The nanobody covered a patch of helix and adjoining strand on a stress responsive protein from Bacteroidota. Two neighboring leucines gave the helix a hydrophobic face, bordered by lysines and glutamates, while the strand offered backbone groups for hydrogen bonding. All structures and binding outcomes described here were computed, and none was measured.

Target sequence: MVQHIVMWKLNDSLEGKNKETLGKELKSQLLLLKEKIKEIVTLEVGLNSAYPERNHDIVLVITFKNFADLDVYAKHPEHVKVVEFVRSITHSRSAVDYEY

Starting nanobody: QVQLQESGGGLVQAGGSLRLSCAASGRTYSIEAIGWFRKAPGKEREFVAAIGWGPDMPYYADSVKGRFAFSRDNAKNTVYLQMNSLKPEDTAVYYCVALGSGPRIGSVSRAHSYWGQGTQVTVSS

In silico complex, binder last:
């Protein structure tokens, strides 16, 4: 199994939407990927609840069967659309991928 | 946990219209997004439309943009898909799908999907 973990820091606002609204929008789009991309085994989204000045704002945790399926996900057109949204509303990204 | 009931399918001539409904019941507080997928014979299931959080704006597949309109009645826990300018290619079983989180342990939402039984839409030429 492969664990794919990504964390972001959200921008403070975009077009009148505050950080909380942007986080909920991203969460909905991320959750929807589970049904659009077959290679996803499990998908979890967490919103940061503590230390907002220090911590990232949102985390994505996905499991795949292997790194080949992670690559299919990374190149998937539906994932690419979500990446475009993410880039418009975030200023920091951290990620780790590991086998377990 | 969440039950979905579709209605409004049927037979219609090309260029016609249908309105699909999906009523949600049960643990509806766990729904994070709701929408429609369709399955045609010999084809893979495809996304049609959904709505989630944020400004109340639905997402559409490119093949239905401008022809289908998604709406939601929160008081009734019901979503609608108005399907206009129907084509024979729109013939499919339409499924209502709710995407929710499982039981909350801390602040984590795990993707969980609930599927209706489907409603047949047939568009004759």
């Amino acid at each position: 199994m492969v664990q794919h973990i990504v964390m972001w820091k959200l921008n403070d606002s975009l077009e009148g939407k505050n950080k909380e609204t942007l986080g909920k929008e991203l969460k909905s789009q991320l959750l929807l990927l589970k049904e659009k991309i077959k290679e996803i085994v499990t998908l979890e989204v967490g919103l940061n609840s503590a230390y907002p000045e220090r911590n990232h704002d949102i985390v994505l945790v996905i499991t795949f069967k292997n790194f080949a399926d992670l690559d299919v996900y990374a190149k998937h057109p539906e994932h690419v659309k979500v990446v475009e949204f993410v880039r418009s509303i975030t200023h920091s990204r951290s990620a780790v991928d590991y086998e377990y | 946990q969440v039950q979905l009931q579709e209605s409004g399918g049927g037979l219609v001539q090309a260029g016609g219209s249908l309105r699909l409904s999906c009523a949600a019941s049960g643990r509806t507080y766990s729904i994070e997004a709701i929408g429609w997928f369709r399955k045609a014979p010999g084809k893979e299931r495809e996304f049609v439309a959904a709505i989630g959080w944020g400004p109340d704006m639905p997402y559409y597949a490119d093949s239905v943009k401008g022809r289908f309109a998604f709406s939601r009645d929160n008081a009734k826990n019901t979503v609608y898909l108005q399907m206009n300018s129907l084509k024979p290619e729109d013939t499919a079983v339409y499924y209502c799908v709710a995407l929710g989180s499982g039981p909350r342990i801390g602040s984590v939402s795990r993707a969980h999907s609930y599927w209706g039984q489907g409603t047949q839409v047939t568009v004759s030429s």

Residues are numbered sequentially along each chain, without an antibody numbering scheme. Each variant was made from, and compared with, the best design so far, called the working design.

## Variant 1: P55->N + R110->K + A111->S

Binder P55, in CDR2, rested against target E25. In CDR3, R110 formed a salt bridge with target E44, and A111 touched target K34 and L43, sharing a backbone hydrogen bond with the latter.

With these mutations, binding was predicted to be poorer, and the starting nanobody remained the working design. The variant could not be placed reliably on the target, so its contacts offered no explanation.

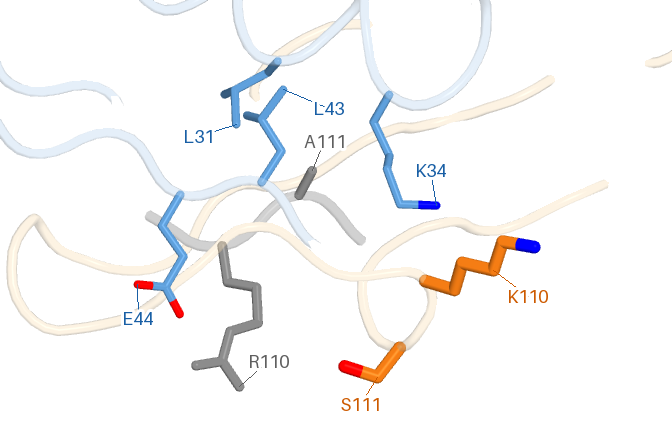
A111->S and R110->K, with the variant laid onto the earlier pose, show old side chains in gray, new ones in orange, and target L31, K34, L43 and E44 in blue. In every panel, a dashed line is a polar contact in that particular model; a bond that most other predictions lack is treated as absent in the text.

## Variant 2: P55->K + Y59->N + L99->F

Binder P55 touched target E25, Y59 hydrogen-bonded to target Q29, and L99, in CDR3, lay against target L32 and E35.

Versus the working design, this variant was predicted to be the weaker binder and was dropped. Its position was uncertain. A rigid phenyl ring may have crowded the helix, although that mutation was not tested alone.

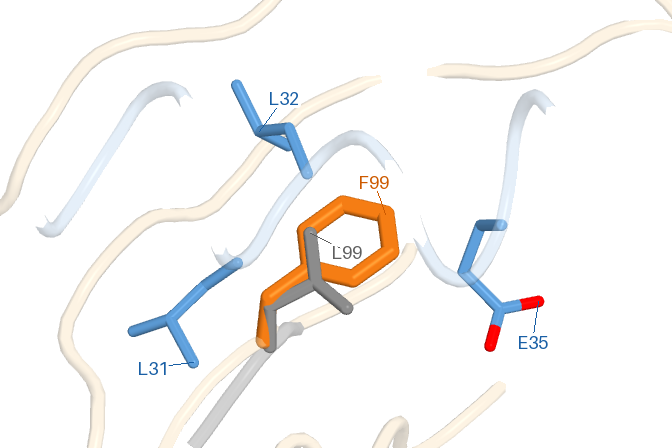
L99->F is shown beside target L31, L32 and E35.

## Variant 3: S107->Q + R110->N + S113->H

In the binder's CDR3, S107 grazed target V45, G46, L47 and S49, R110 paired with target E44, and S113 hydrogen-bonded to target E35.

Against the working design, these mutations were predicted to leave a poorer binder and were not kept. No dependable complex emerged. Histidine may have been too large to take over the serine's close polar contact.

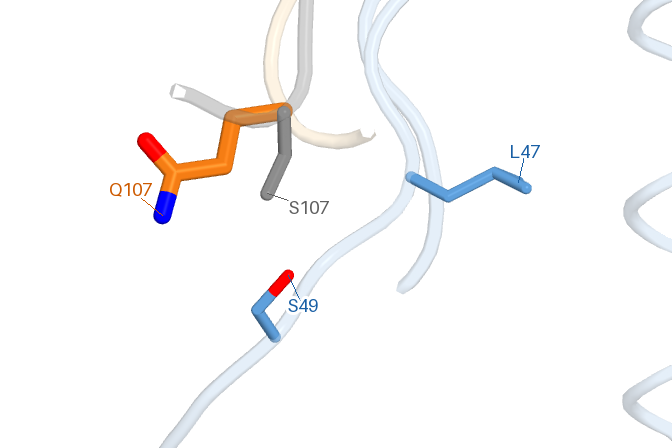
S107->Q is shown near target L47 and S49.

## Variant 4: S107->G + R110->S + A111->L + S113->G

The same CDR3 positions changed again, together with binder A111, whose backbone bonded to target L43.

This form was expected to grip the target less tightly and was discarded. Its contacts could not be established. Two glycines might have loosened the loop, and the side chains that bonded to target E35 and E44 were both gone.

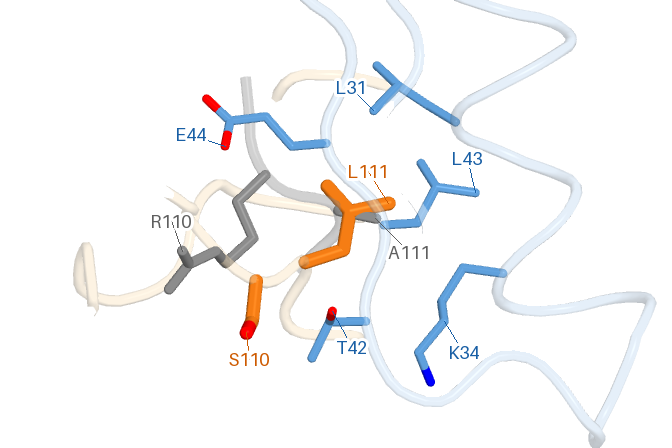
A111->L and R110->S are shown with target L31, K34, T42, L43 and E44.

## Variant 5: E32->D + L99->S + S109->L + S113->A

Binder E32, in CDR1, formed a salt bridge with target K27, and S109 hydrogen-bonded to target K27 and the V45 backbone. Binder L99 covered target L32 and, like S113, touched target E35.

Predicted affinity came out lower, so the working design stood. No binding geometry was clear, but less hydrophobic cover at position 99 and the missing hydroxyl at 113 were plausible costs.

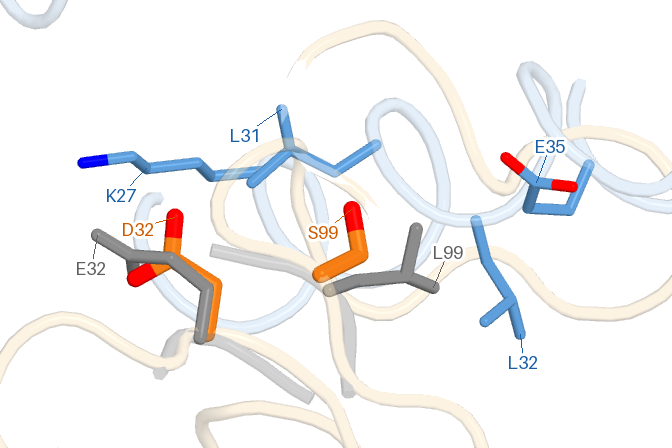
E32->D and L99->S are laid onto the earlier pose beside target K27, L31, L32 and E35.

## Variant 6: E32->D + V108->P + R110->I

Binder E32 contacted target K27 and L31, while V108 and R110 both leaned on target E44.

The prediction was that this variant bound worse, and it was set aside. It had no trustworthy placement. Proline restricts the backbone and might have distorted CDR3 where it met the target strand.

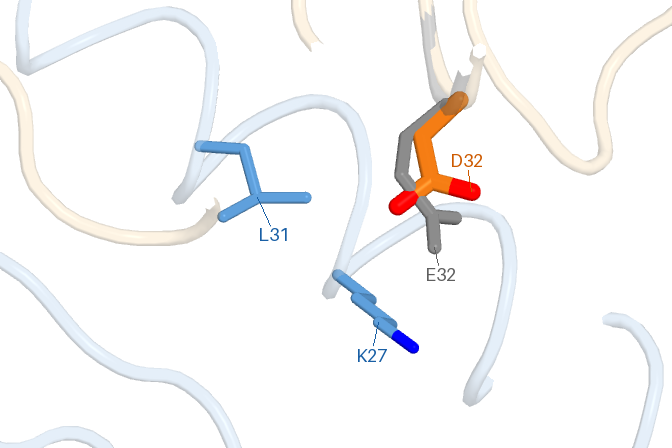
E32->D is laid onto the earlier pose beside target K27 and L31.

## Variant 7: E32->T + L99->F + S107->Q + V108->R

On the helix, binder E32 paired with target K27, and L99 met target L32 and E35. Along the strand, binder S107 made only glancing contacts and V108 touched target E44.

With these mutations, computed binding was poorer, and none was retained. The complex remained unresolved. Threonine lacked the charge to complement target K27, one possible cause among several.

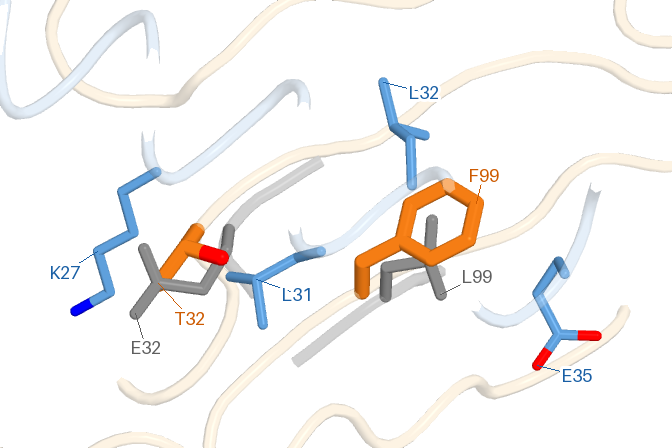
E32->T and L99->F are shown with target K27, L31, L32 and E35.

## Variant 8: E32->D + S109->V + R110->Y + S113->N

All four binder residues made polar contacts: E32 and S109 with target K27, R110 with target E44, and S113 with target E35.

Compared with the working design, this variant was modelled as the weaker binder and was dropped. Without a reliable structure, the loss could not be traced to any one of those contacts.

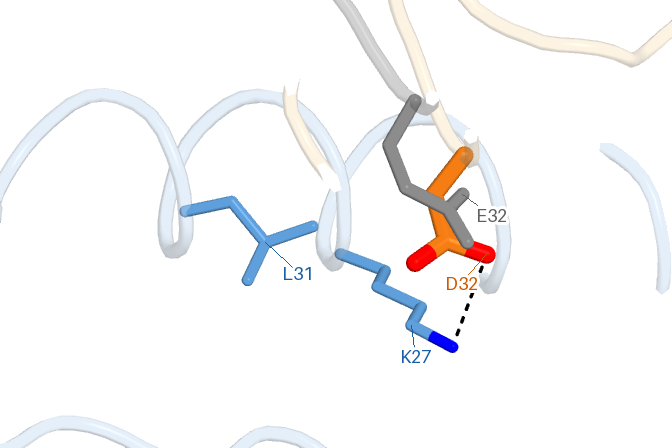
E32->D is shown next to target K27 and L31.

## Variant 9: S113->V

Binder S113 sat against target E35 and hydrogen-bonded to it.

This single mutation was predicted to leave the nanobody a poorer binder, so serine stayed. The new contacts were uncertain, but valine is branched and has no hydroxyl to offer a carboxylate. A preference for a small hydrogen-bond donor would also fit the earlier variants carrying histidine, glycine, alanine or asparagine here.

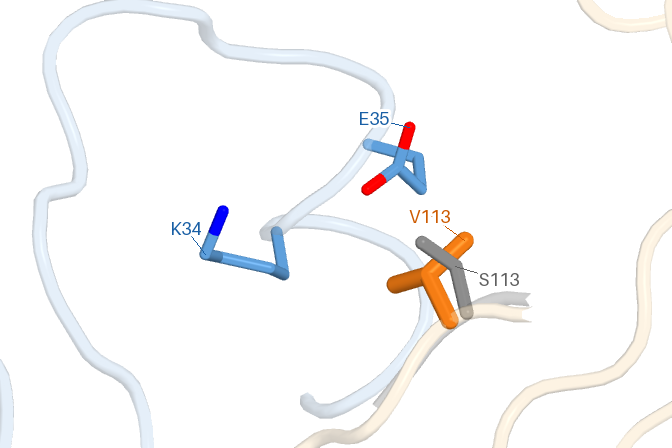
S113->V is shown beside target K34 and E35.

## Variant 10: P55->K + Y59->F + S113->I

Binder P55 rested on target E25, while Y59 and S113 hydrogen-bonded to target Q29 and E35, respectively.

This form was predicted to hold the target less tightly and was not adopted. No convincing arrangement was found. Isoleucine probably shared valine's drawbacks at position 113, though the CDR2 mutations could also have contributed.

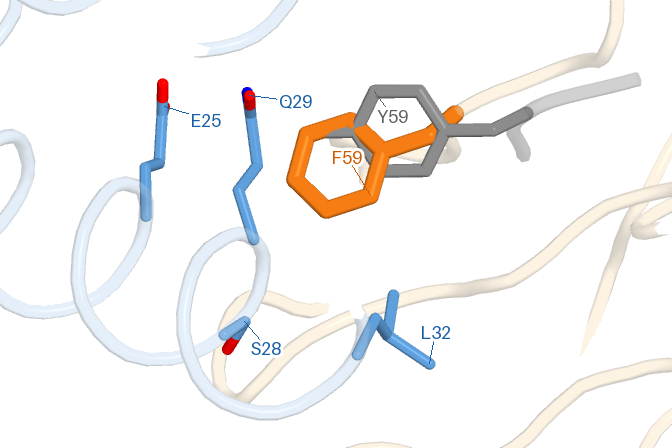
Y59->F is shown with target E25, S28, Q29 and L32.

## Variant 11: E32->D

Binder E32 formed a salt bridge with target K27 and touched target L31. Aspartate carried the same charge on a shorter side chain.

The mutation seemed to leave predicted affinity about where it was, and the working design kept E32. D32 preserved both contacts and added a backbone hydrogen bond to target S28. Either acid apparently served, suggesting that the earlier losses involving D32 depended on its accompanying mutations.

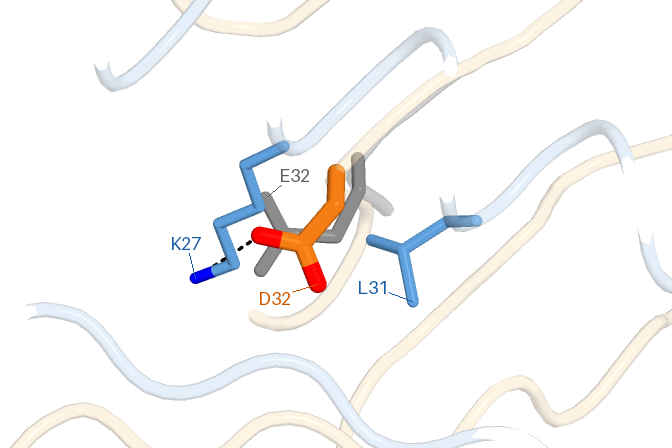
E32->D is shown with target K27 and L31.

## Variant 12: A50->Y

In CDR2, the methyl group of binder A50 lay against target L32.

In the prediction, this variant bound worse, so alanine was retained. It could not be positioned with confidence. Since even alanine reached the leucine, there was probably too little room for an aromatic ring.

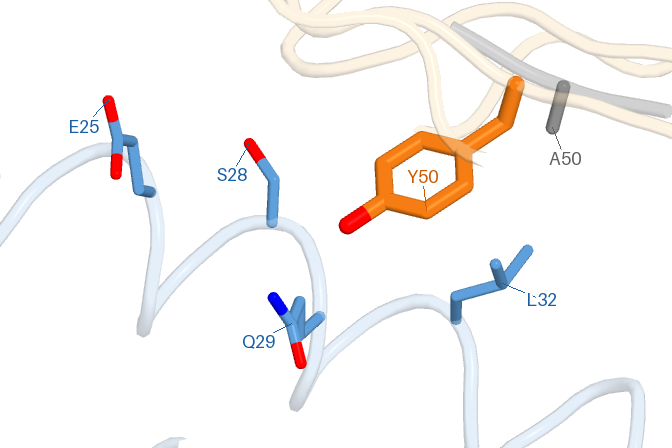
A50->Y is shown near target E25, S28, Q29 and L32.

## Variant 13: A33->L

Binder A33, in CDR1, also touched target L32.

With leucine here, binding was predicted to be better, and this variant became the working design. L33 reached target S28 as well as L32. Elsewhere, binder F47 gained contact with target L32, Y59 with target S28, and W115 with target E35. The larger aliphatic group probably filled spare space and helped seat the nanobody against the helix.

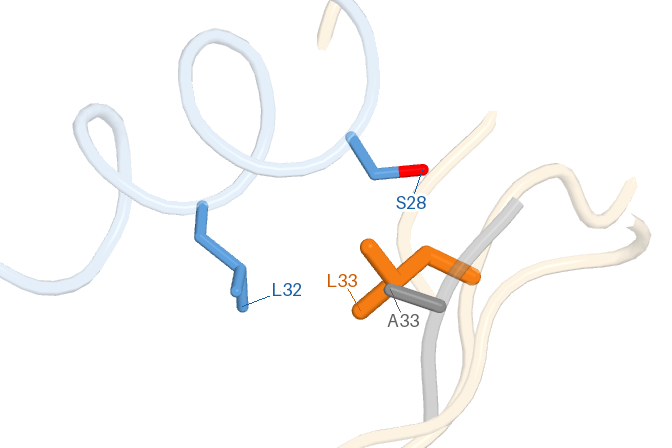
A33->L is shown beside target S28 and L32.

## Variant 14: Y59->N

In the new working design, binder Y59 lay against target S28 and Q29.

Versus that design, this variant was predicted to be about an equally good binder, and tyrosine stayed. N59 made no lasting contact with the target, implying that the ring contributed little in this setting.

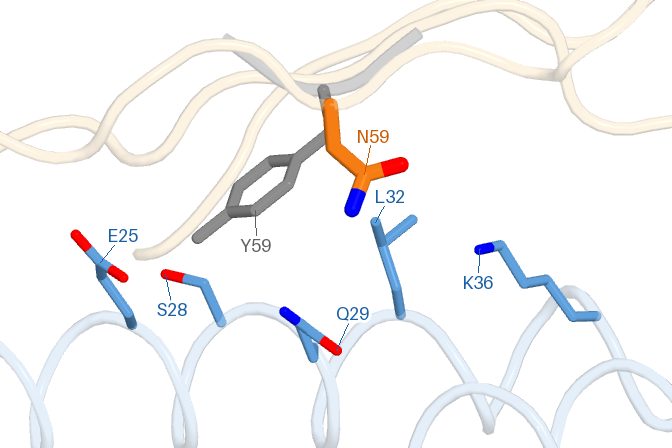
Y59->N is shown with target E25, S28, Q29, L32 and K36.

## Variant 15: S109->G

Binder S109 hydrogen-bonded to target K27, touched target L31 and shared a backbone hydrogen bond with target V45.

Against the working design, the mutation was predicted to give a better binder and was carried forward with L33. G109 lost those interactions and only brushed target E44, so the contacts did not explain the gain. Glycine may have relieved strain in the loop, a freedom that the leucine and valine tried earlier could not offer.

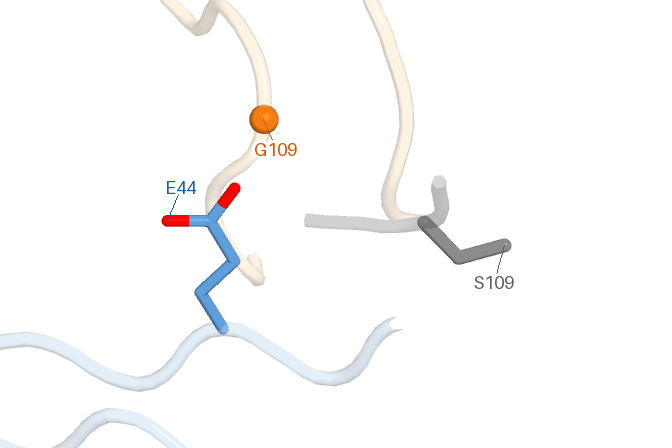
S109->G is shown near target E44, with the old binder laid onto the new pose.

## Variant 16: M57->W + L99->I + G102->E

Binder M57, in CDR2, and G102, in CDR3, had no consistent target contacts. Binder L99 rested on target L32 and E35.

This form was computed to grip the target more tightly, and all three mutations entered the working design. W57 spread across target S28, Q29 and L32, I99 added target L31 to the leucine's contacts, and E102 remained unengaged. Binder D56 gained a salt bridge with target K17 but also approached the like-charged target E25. Binder Y59 exchanged its contact with target S28 for a hydrogen bond to target Q29, and binder D62 lost a salt bridge with target K81. Fuller burial of the two target leucines was a likely benefit, although no mutation was isolated.

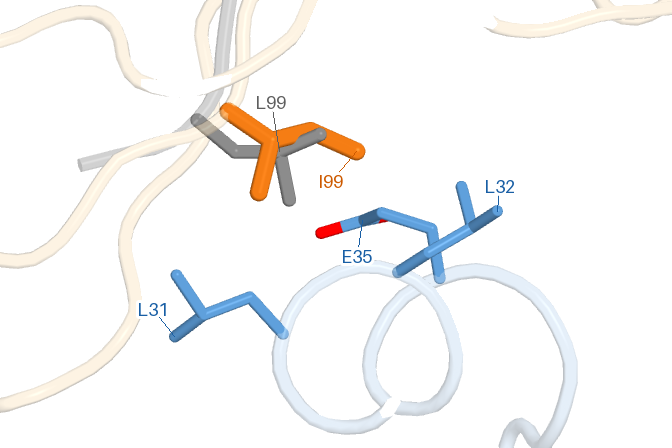
L99->I is shown beside target L31, L32 and E35.

## Variant 17: L33->V + P55->I + P58->T + R110->I

Binder L33 touched target S28 and L32. By this stage P55 only skimmed target K17 and T21, P58 had no stable contact, and R110 rested on target T42 without its original salt bridge.

The mutations appeared to leave predicted affinity higher, and all four were kept. V33 held the same partners, I55 lay against target K24 and E25, T58 found no steady partner, and I110 grazed target T42, L43 and E44. Binder D56 lost both its salt bridge with target K17 and its proximity to target E25, and binder Y59 lost its hydrogen bond to target Q29. Added packing and reduced repulsion may have outweighed the lost bonds, but the individual effects could not be separated.

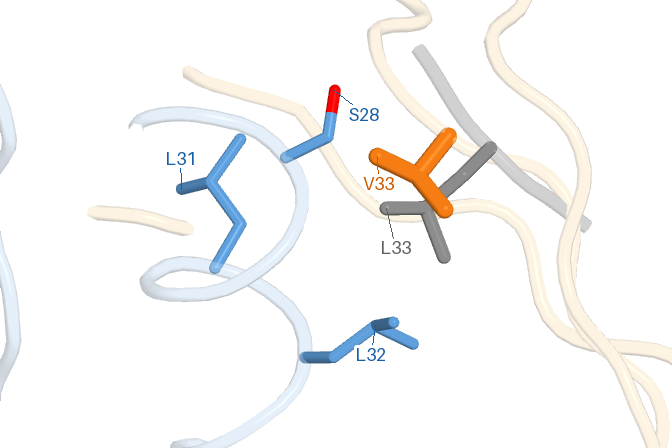
L33->V is shown with target S28, L31 and L32.

## The final design and the target's preferences

Variant 17 was the best overall, with predicted binding far better than that of the starting nanobody. It carried A33->V + P55->I + M57->W + P58->T + L99->I + G102->E + S109->G + R110->I.

Final sequence: QVQLQESGGGLVQAGGSLRLSCAASGRTYSIEVIGWFRKAPGKEREFVAAIGWGIDWTYYADSVKGRFAFSRDNAKNTVYLQMNSLKPEDTAVYYCVAIGSEPRIGSVGIAHSYWGQGTQVTVSS

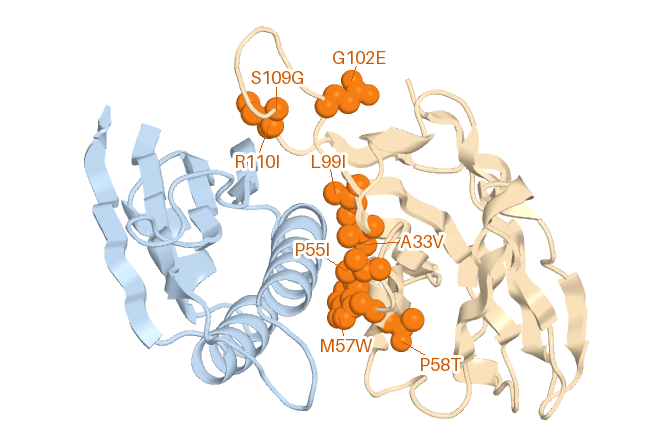
The final complex shows the target in pale blue and the binder in pale orange, with side chains that differ from the start as orange spheres.

The predictions favored fitted hydrophobic cover over the target helix, centered on L32. On the binder, this meant a medium aliphatic side chain at position 33, a small alanine at 50 and the framework ring of F47. I55, W57 and I99 extended that cover, though each was supported only in combination with other mutations.

Polar anchors surrounded this center. The favored binder placed an acid at position 32 opposite target K27, and met target E35 with the charge of R45 and the hydroxyl of S113, flanked by F37 and W115. Along the strand, binder A111 kept its backbone bond to target L43, V108 touched target E44, and glycine was preferred at 109. The original hydrogen bond of binder Y59 and salt bridge of R110 appeared dispensable.

The clearest changes to avoid, according to the predictions, were a bulky aromatic at binder position 50 and a branched nonpolar residue at 113. Phenylalanine or serine at 99 and replacements at 108 or 111 also warranted caution, although they were only ever tried alongside other mutations.